Student: What surface does this nanobody cover?

Tutor: It sits on a GCN5-related N-acetyltransferase from Puniceispirillum, spanning a helix, nearby loops and a stretch of strands. All the structures and binding effects we discuss are computed, not measured in a laboratory.

Student: The target sequence is: MTEITTKRLILRQATSRDKSTLVREIGAWDVARWLTRVPYPYTEHHADEFLHIIKDQPFNINIFRQHKLIGGVVLTTDADTQSYELGYWLGASHWGHGYATEAARAFLDIVQKTLDATYIKASYITGNEASAHVLNKLGFQETGTEETYCLPRKKMVTCVTLRLATNI

The starting nanobody is: EVQLVESGGGLVQAGESLRLSCAASGSIASFSFVGWYRQPPGKQREGVAAIATDDTTDYAESVKGRFAISKANAKNTVYLQMNSLRPEDTAVYYCKVLKGFRDYWGQGTQVTVSS

The predicted pose of the binder on its target:
């Protein structure tokens, strides 16, 4: 997967040229506190590690608007290789324009054509109304809650869990 | 790739203690955090305890004061000391690590607490 184009966005992997923007955007507390797996403070070393790791992760891409990195979208696997989970984020100054929904919909349309799975999972930390709204627009249905560790907050949090049925 | 092996589970009576171990195939100093999760019979898997790279810990409210997480970097092992066990602590216990933005899980160890 090399590049996805939407009405306003380009989805592609970040490179070293995007590093300072990545650190600034994902490293803001208003963003990071909603992301359970993101280290905080987010440093250039963390960004270097990210840029290295994504070379082997074709479904771990970033969202660009007007040639500037504004967020990310990823499909991950957990211990169960048949289990896929959608994650996404936007820098705080880019919220409120429908970019997350636009990016995630285009991403899911492409990856669903390549997945051999019944559904895709997602979750958000309780209180993240923006994420709840995006996932609802994408057709995710709530399945329950779970307790999980939130790395930026360094504490256990409650997440709402959801599923999206895939077109096989 | 990270492999995790839990051990130390078993059958105990209420009020007794157990210590769980999680042996990792890589350096635990490289993990963003290590955590213990449990799945009670017929219930969802839930977080129990976690320890971050700076040794900051947190616990689920149901186990605070009874459970203690620790790590031995030289042994690449994370521990969960479980004291004053109750029947509701009965579950399969899993360790989980975060490395490279990925979760890795062990296969679990059964803890059964009889009254």
């Amino acid at each position: 997967m090399t590049e996805i184009t939407t009405k306003r966005l380009i989805l592609r992997q970040a490179t070293s040229r995007d590093k300072s923007t990545l650190v600034r955007e994902i490293g803001a507390w208003d963003v990071a506190r909603w992301l359970t797996r993101v280290p905080y403070p987010y440093t250039e070393h963390h960004a270097d590690e990210f840029l290295h790791i994504i070379k082997d992760q074709p479904f771990n891409i970033n969202i660009f608007r007007q040639h500037k990195l504004i967020g990310g979208v990823v499909l991950t696997t957990d211990a169960d290789t048949q289990s896929y989970e959608l994650g996404y984020w936007l820098g705080a100054s880019h919220w409120g324009h429908g970019y997350a929904t636009e990016a995630a919909r285009a991403f899911l349309d492409i990856v669903q054509k390549t997945l051999d799975a019944t559904y895709i999972k997602a979750s958000y930390i309780t209180g993240n109304e923006a994420s709840a709204h995006v996932l609802n627009k994408l057709g995710f249905q709530e399945t329950g809650t779970e307790e999980t560790y939130c790395l930026p907050r360094k504490k256990m949090v409650t997440c709402v869990t959801l599923r999206l049925a895939t077109n096989i | 790739e990270v492999q995790l092996v839990e051990s130390g589970g078993g059958l105990v009576q209420a009020g007794e203690s157990l210590r769980l171990s999680c042996a990792a195939s890589g350096s635990i100093a490289s993990f963003s955090f290590v955590g213990w999760y449990r799945q009670p019979p017929g219930k969802q898997r839930e977080g129990v305890a976690a320890i971050a790279t700076d040794d900051t810990t947190d616990y689920a409210e149901s186990v605070k004061g009874r459970f203690a997480i620790s790590k031995a970097n030289a042994k690449n092992t994370v521990y969960l000391q479980m004291n004053s066990l109750r029947p509701e602590d009965t579950a399969v216990y899993y360790c989980k690590v975060l490395k490279g933005f990925r979760d890795y899980w062990g296969q679990g160890t059964q803890v059964t607490v009889s009254s």

Numbering runs sequentially along each chain, not by an antibody scheme. Each trial modifies the reference, the best design so far. What does A50R in CDR2 do?

Tutor: It is predicted to weaken binding greatly. The binder's A50 rests against target Y149, and the variant has no reliable pose. Arginine is probably too large for that space.

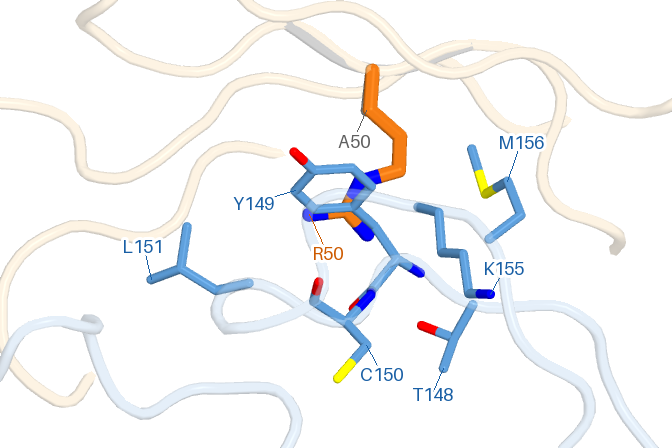
A50R is overlaid on the earlier pose, with the old side chain gray, the new one orange and target residues, including Y149 and M156, blue. These views use one predicted model apiece and draw its polar contacts as dashes; the text counts only contacts that most of the models share.

Student: And G100H in CDR3?

Tutor: Predicted binding is about the same, so the reference stays. Glycine only grazes target E49 and I53, whereas histidine leans on I53 and makes a backbone hydrogen bond to Q57. Perhaps offsetting this, binder Y37 loses its hydrogen bond to target Y149, and binder K96 nears the similarly charged target R37.

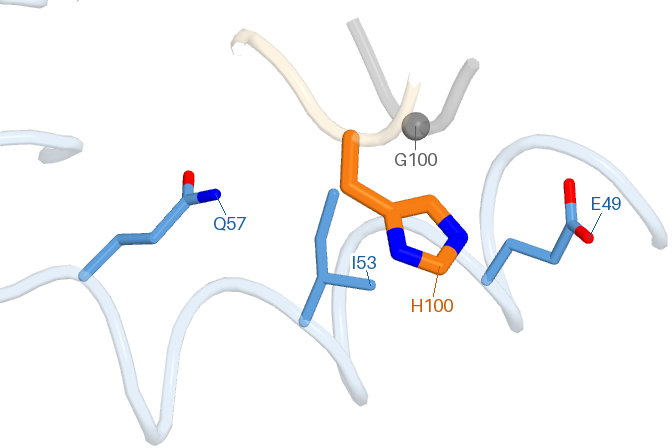
G100H is shown with target E49, I53 and Q57.

Student: What about D58Y in CDR2?

Tutor: This is predicted to weaken binding sharply. Binder D58 lies against target K155 and hydrogen-bonds to the backbone of M156. Tyrosine gives no dependable pose, possibly because its ring cannot fit there.

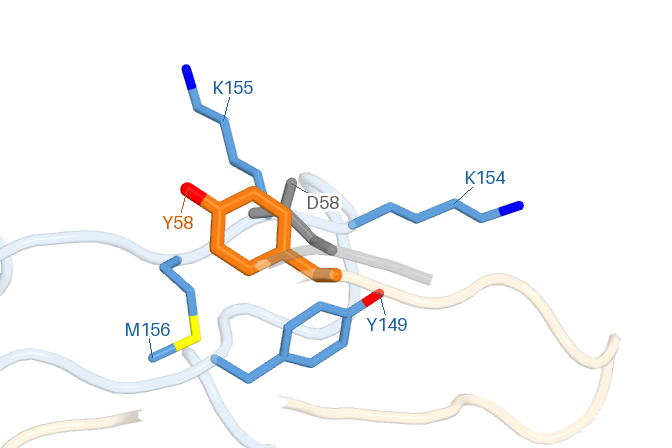
D58Y is shown with target Y149, K154, K155 and M156.

Student: And D54G, in the same loop?

Tutor: It is predicted to weaken binding. The salt bridge to target K154 disappears, as does binder T56's contact with that lysine. New contacts from binder A52 and L98 to target Y149 and L151 apparently do not compensate.

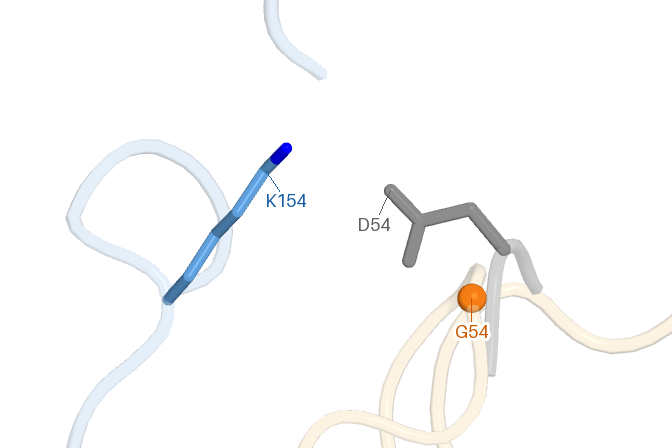
D54G is shown with target K154.

Student: How does D103W in CDR3 fare?

Tutor: The substitution is predicted to weaken binding. Tryptophan still touches target R37 but cannot form aspartate's salt bridge. Binder F101 gains a backbone hydrogen bond to R37, while binder T56 loses target K154. Either lost charge or added bulk could be responsible.

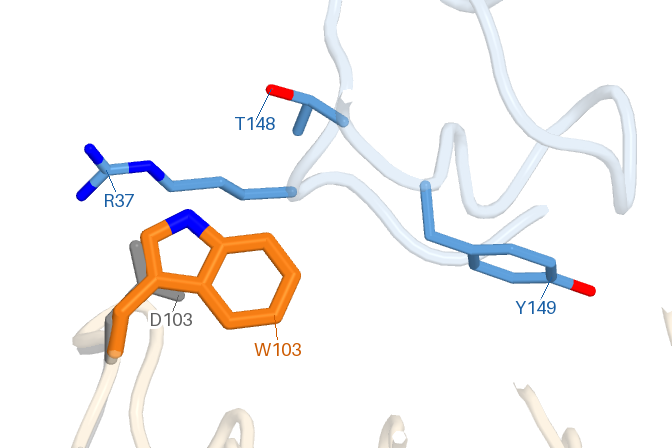
D103W is shown with target R37, T148 and Y149.

Student: What does G100A do?

Tutor: It is predicted to strengthen binding and enters the reference. Alanine settles against target E49, which glycine hardly reached, and binder F101 now meets E49 too. A methyl group may fill a small gap or steady the loop.

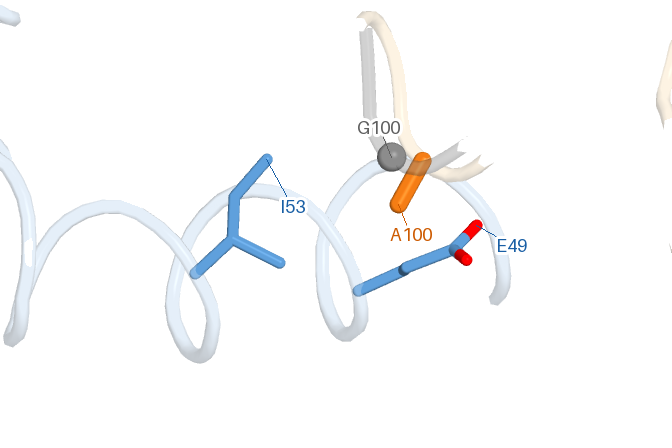
G100A is shown with target E49 and I53.

Student: And S32G in CDR1?

Tutor: That is predicted to weaken binding. Both residues merely brush target L151, so direct contacts explain little. Binder F101 loses target E49, perhaps because glycine loosens the surrounding structure.

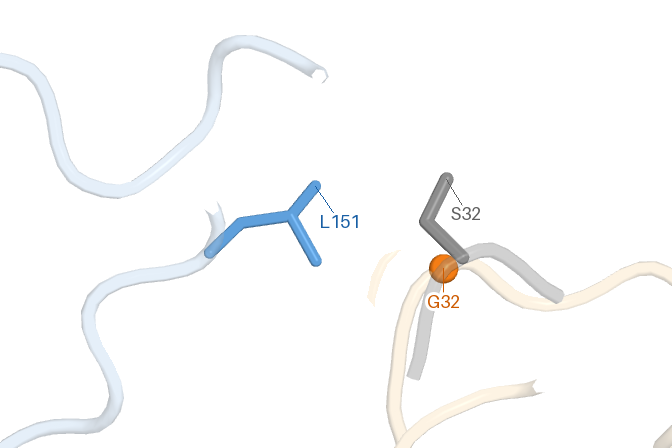
S32G is shown with target L151.

Student: What about A50D+Y59R in CDR2?

Tutor: Together they are predicted to weaken binding greatly, leaving no trustworthy pose. Binder A50 lay against target Y149, while binder Y59 scarcely reached target M156. A charge at position 50 may again be poorly tolerated, but this trial cannot separate the substitutions.

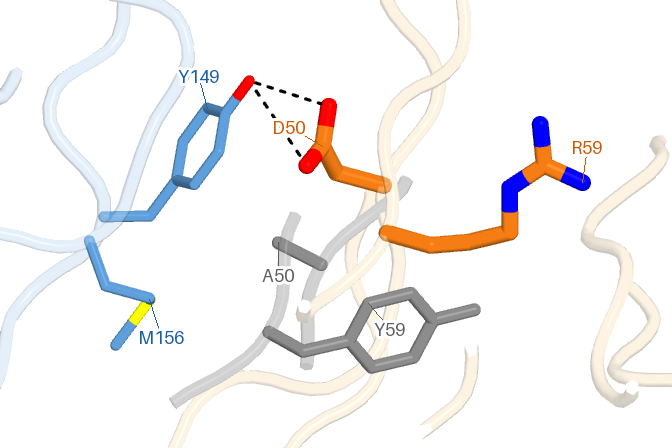
A50D+Y59R is shown with target Y149 and M156.

Student: And L98E+F101D in CDR3?

Tutor: The pair is predicted to weaken binding severely. Binder E98 keeps leucine's contact with target R37 and adds a salt bridge. However, position 101 trades its ring's contacts with target P39, Y42, E49, F50 and I53 for a hydrogen bond to N60. Uncovering that largely nonpolar patch is a plausible cause, though neither substitution is isolated.

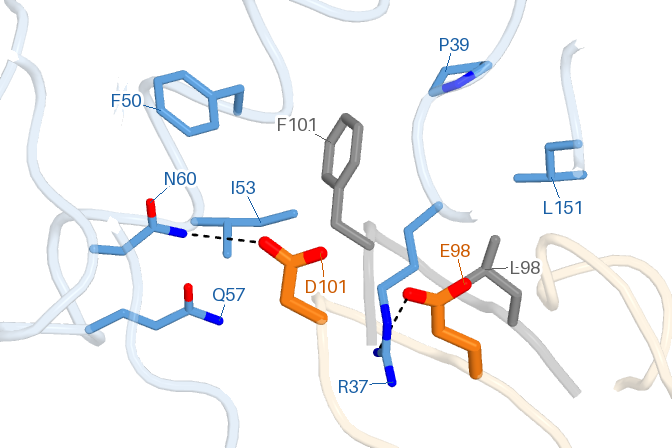
L98E+F101D is shown with target residues including R37, P39, F50, I53 and N60.

Student: What happens with D58N?

Tutor: It is predicted to weaken binding greatly. Asparagine keeps the contacts with target K155 and M156 and adds Y149, so local contacts do not explain this. Elsewhere, binder G47 loses its backbone hydrogen bond with target E147, and binder Y37 and F101 lose packing against target T148 and E49. Aspartate's charge, near the target's lysines, may help position the nanobody.

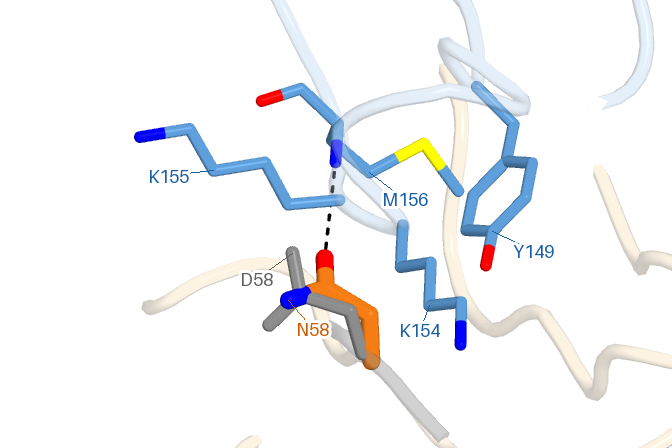
D58N is shown with target Y149, K154, K155 and M156.

Student: And R102V in CDR3?

Tutor: This one is predicted to strengthen binding and is carried forward. Both side chains only skim target Q57, so the contacts offer no explanation.

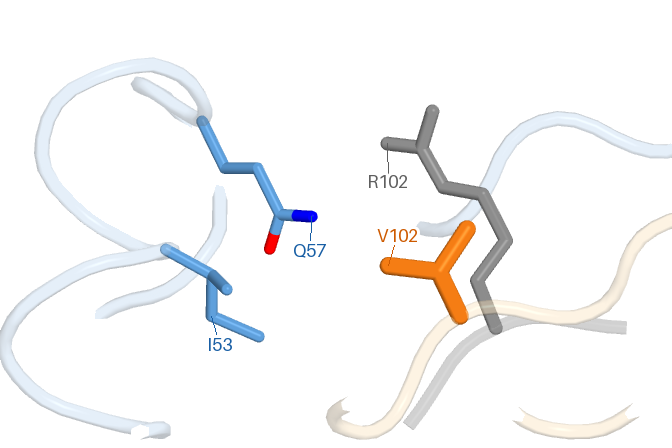
R102V is shown with target I53 and Q57.

Student: How about T56E in CDR2?

Tutor: Predicted binding hardly changes, and the reference stands. Glutamate lies against target K154 as threonine did, forming no salt bridge despite their opposite charges.

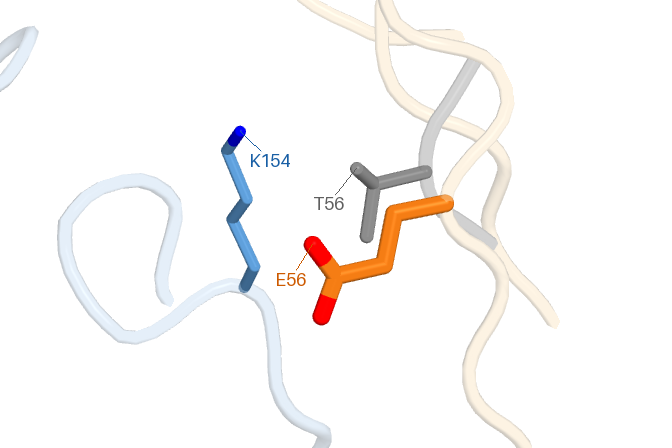
T56E is shown with target K154.

Student: And T56E+F101Y?

Tutor: The combination is predicted to strengthen binding, and both join the reference. Binder Y101 keeps the ring against target P39, Y42, E49 and F50, gives up I53, and hydrogen-bonds to Y42 and the backbone of H46. Binder E56 still touches target K154. Since T56E alone was neutral, the gain probably comes from tyrosine, whose hydroxyl suits the patch's polar groups.

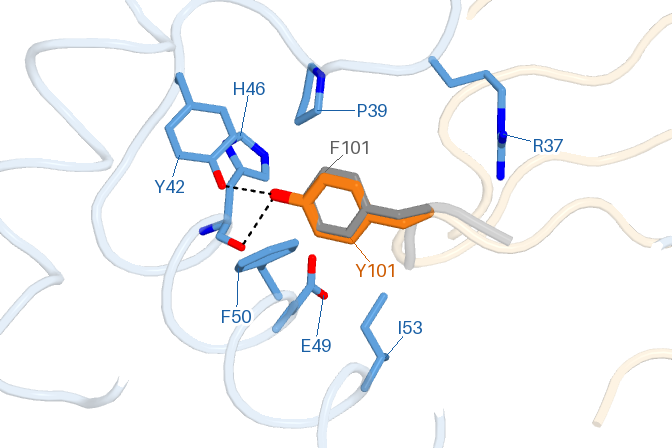
F101Y is shown with target residues including P39, Y42, H46, E49 and F50.

Student: What does S32Y+F33Y in CDR1 do?

Tutor: It is predicted to strengthen binding and becomes the reference. Where serine touched only target L151, binder Y32 also reaches P39, H46 and E49, hydrogen-bonding to E49. Binder Y33 retains phenylalanine's contacts with target Y149 and L151. Neither substitution can take the credit alone.

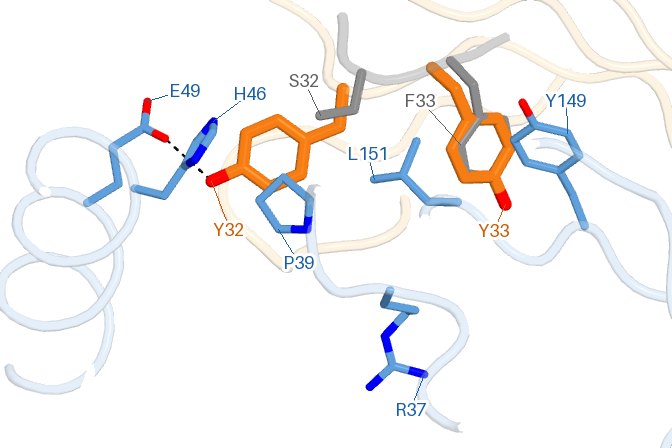
S32Y+F33Y is shown with target residues including P39, H46, E49, Y149 and L151.

Student: And D54E?

Tutor: Binding is predicted to stay level, so the binder keeps D54. Glutamate loses the salt bridge to target K154 and finds no stable contact. That bridge alone therefore seems insufficient to explain D54G; nearby negative charge or loop stiffness may matter more.

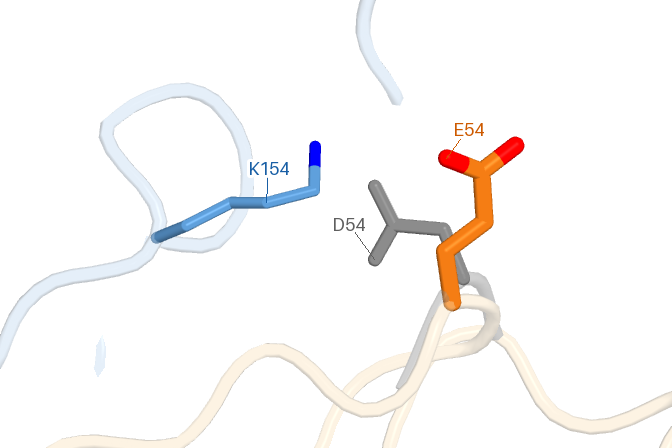
D54E is shown with target K154.

Student: What about D103T?

Tutor: It leaves predicted binding essentially unchanged and is not adopted. Threonine gives up the salt bridge and scarcely touches target R37. This suggests that tryptophan's problem was bulk more than lost charge.

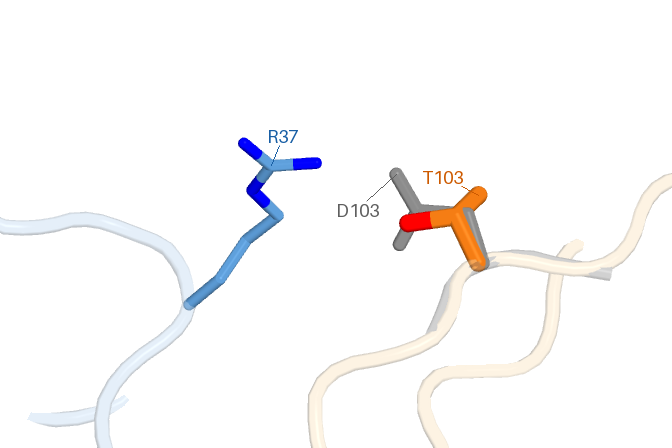
D103T is shown with target R37.

Student: How does Y32D fare?

Tutor: The prediction is for similar binding, and the reference keeps Y32. Aspartate retains target L151 but loses P39, H46 and E49, while binder Y33 loses L151. The extra contacts of Y32 thus look dispensable, which hints at a role for F33Y in the earlier gain without proving it.

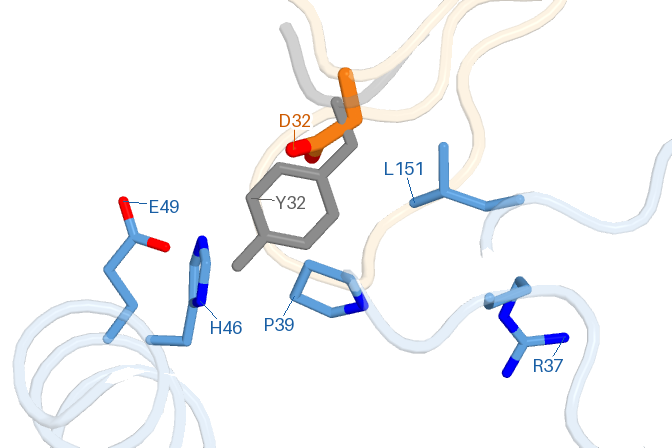
Y32D is shown with target R37, P39, H46, E49 and L151.

Student: And Y33V+D103Y?

Tutor: They are predicted to weaken binding. Valine keeps target Y149 but loses L151, and binder Y103 rests on target R37 without a salt bridge. Binder Y37 also loses its packing against target T148 and its hydrogen bond to Y149. A smaller residue at 33, a larger one at 103, or both could be responsible.

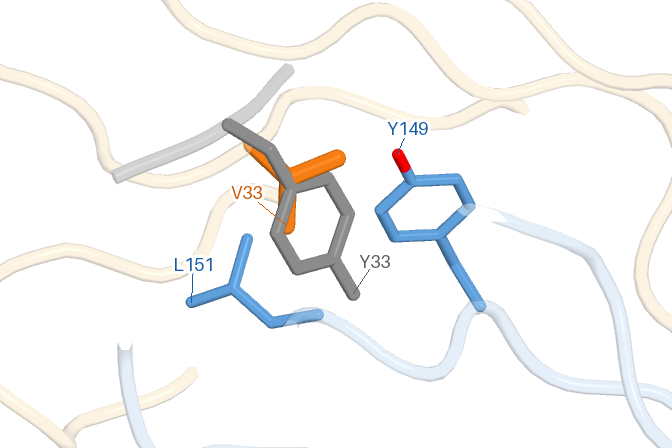
Y33V is shown with target Y149 and L151.

Student: Which design is best overall?

Tutor: The one carrying S32Y+F33Y+T56E+G100A+F101Y+R102V. It is predicted to bind far more strongly than the starting nanobody, and its interface is modelled with confidence.

Its sequence is: EVQLVESGGGLVQAGESLRLSCAASGSIASFYYVGWYRQPPGKQREGVAAIATDDETDYAESVKGRFAISKANAKNTVYLQMNSLRPEDTAVYYCKVLKAYVDYWGQGTQVTVSS

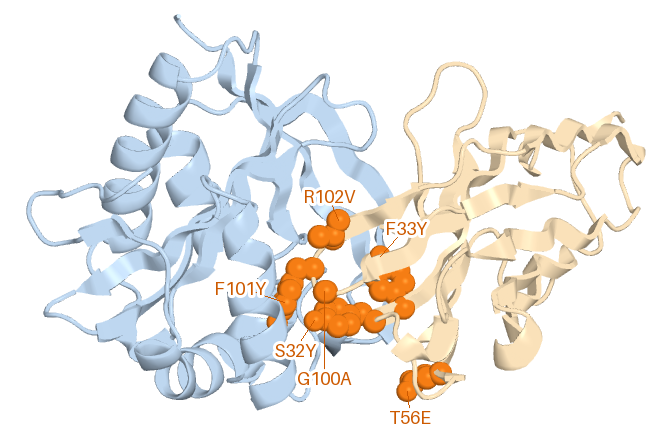
The final complex shows the target in pale blue and the binder in pale orange, with side chains that differ from the start as orange spheres.

Student: So what does this target want from a binder?

Tutor: The predictions favor an aromatic residue at binder position 101, preferably tyrosine, covering target P39, Y42, E49 and F50, with alanine at 100 and valine over arginine at 102. Along the target's strands, they favor a small binder residue at 50 and probably a ring at 33, both against target Y149. Near the target's lysines, they favor aspartate at binder position 58 and an acidic residue at 54. The binder's framework residues Y37 and G47 supply hydrogen bonds, though no trial varies them.

Binder positions 32, 56 and 103 allow some latitude. The predictions argue against glycine at 32 or 54, against replacing D58 even with asparagine, and probably against charge at 50 or 101 and large rings at 103.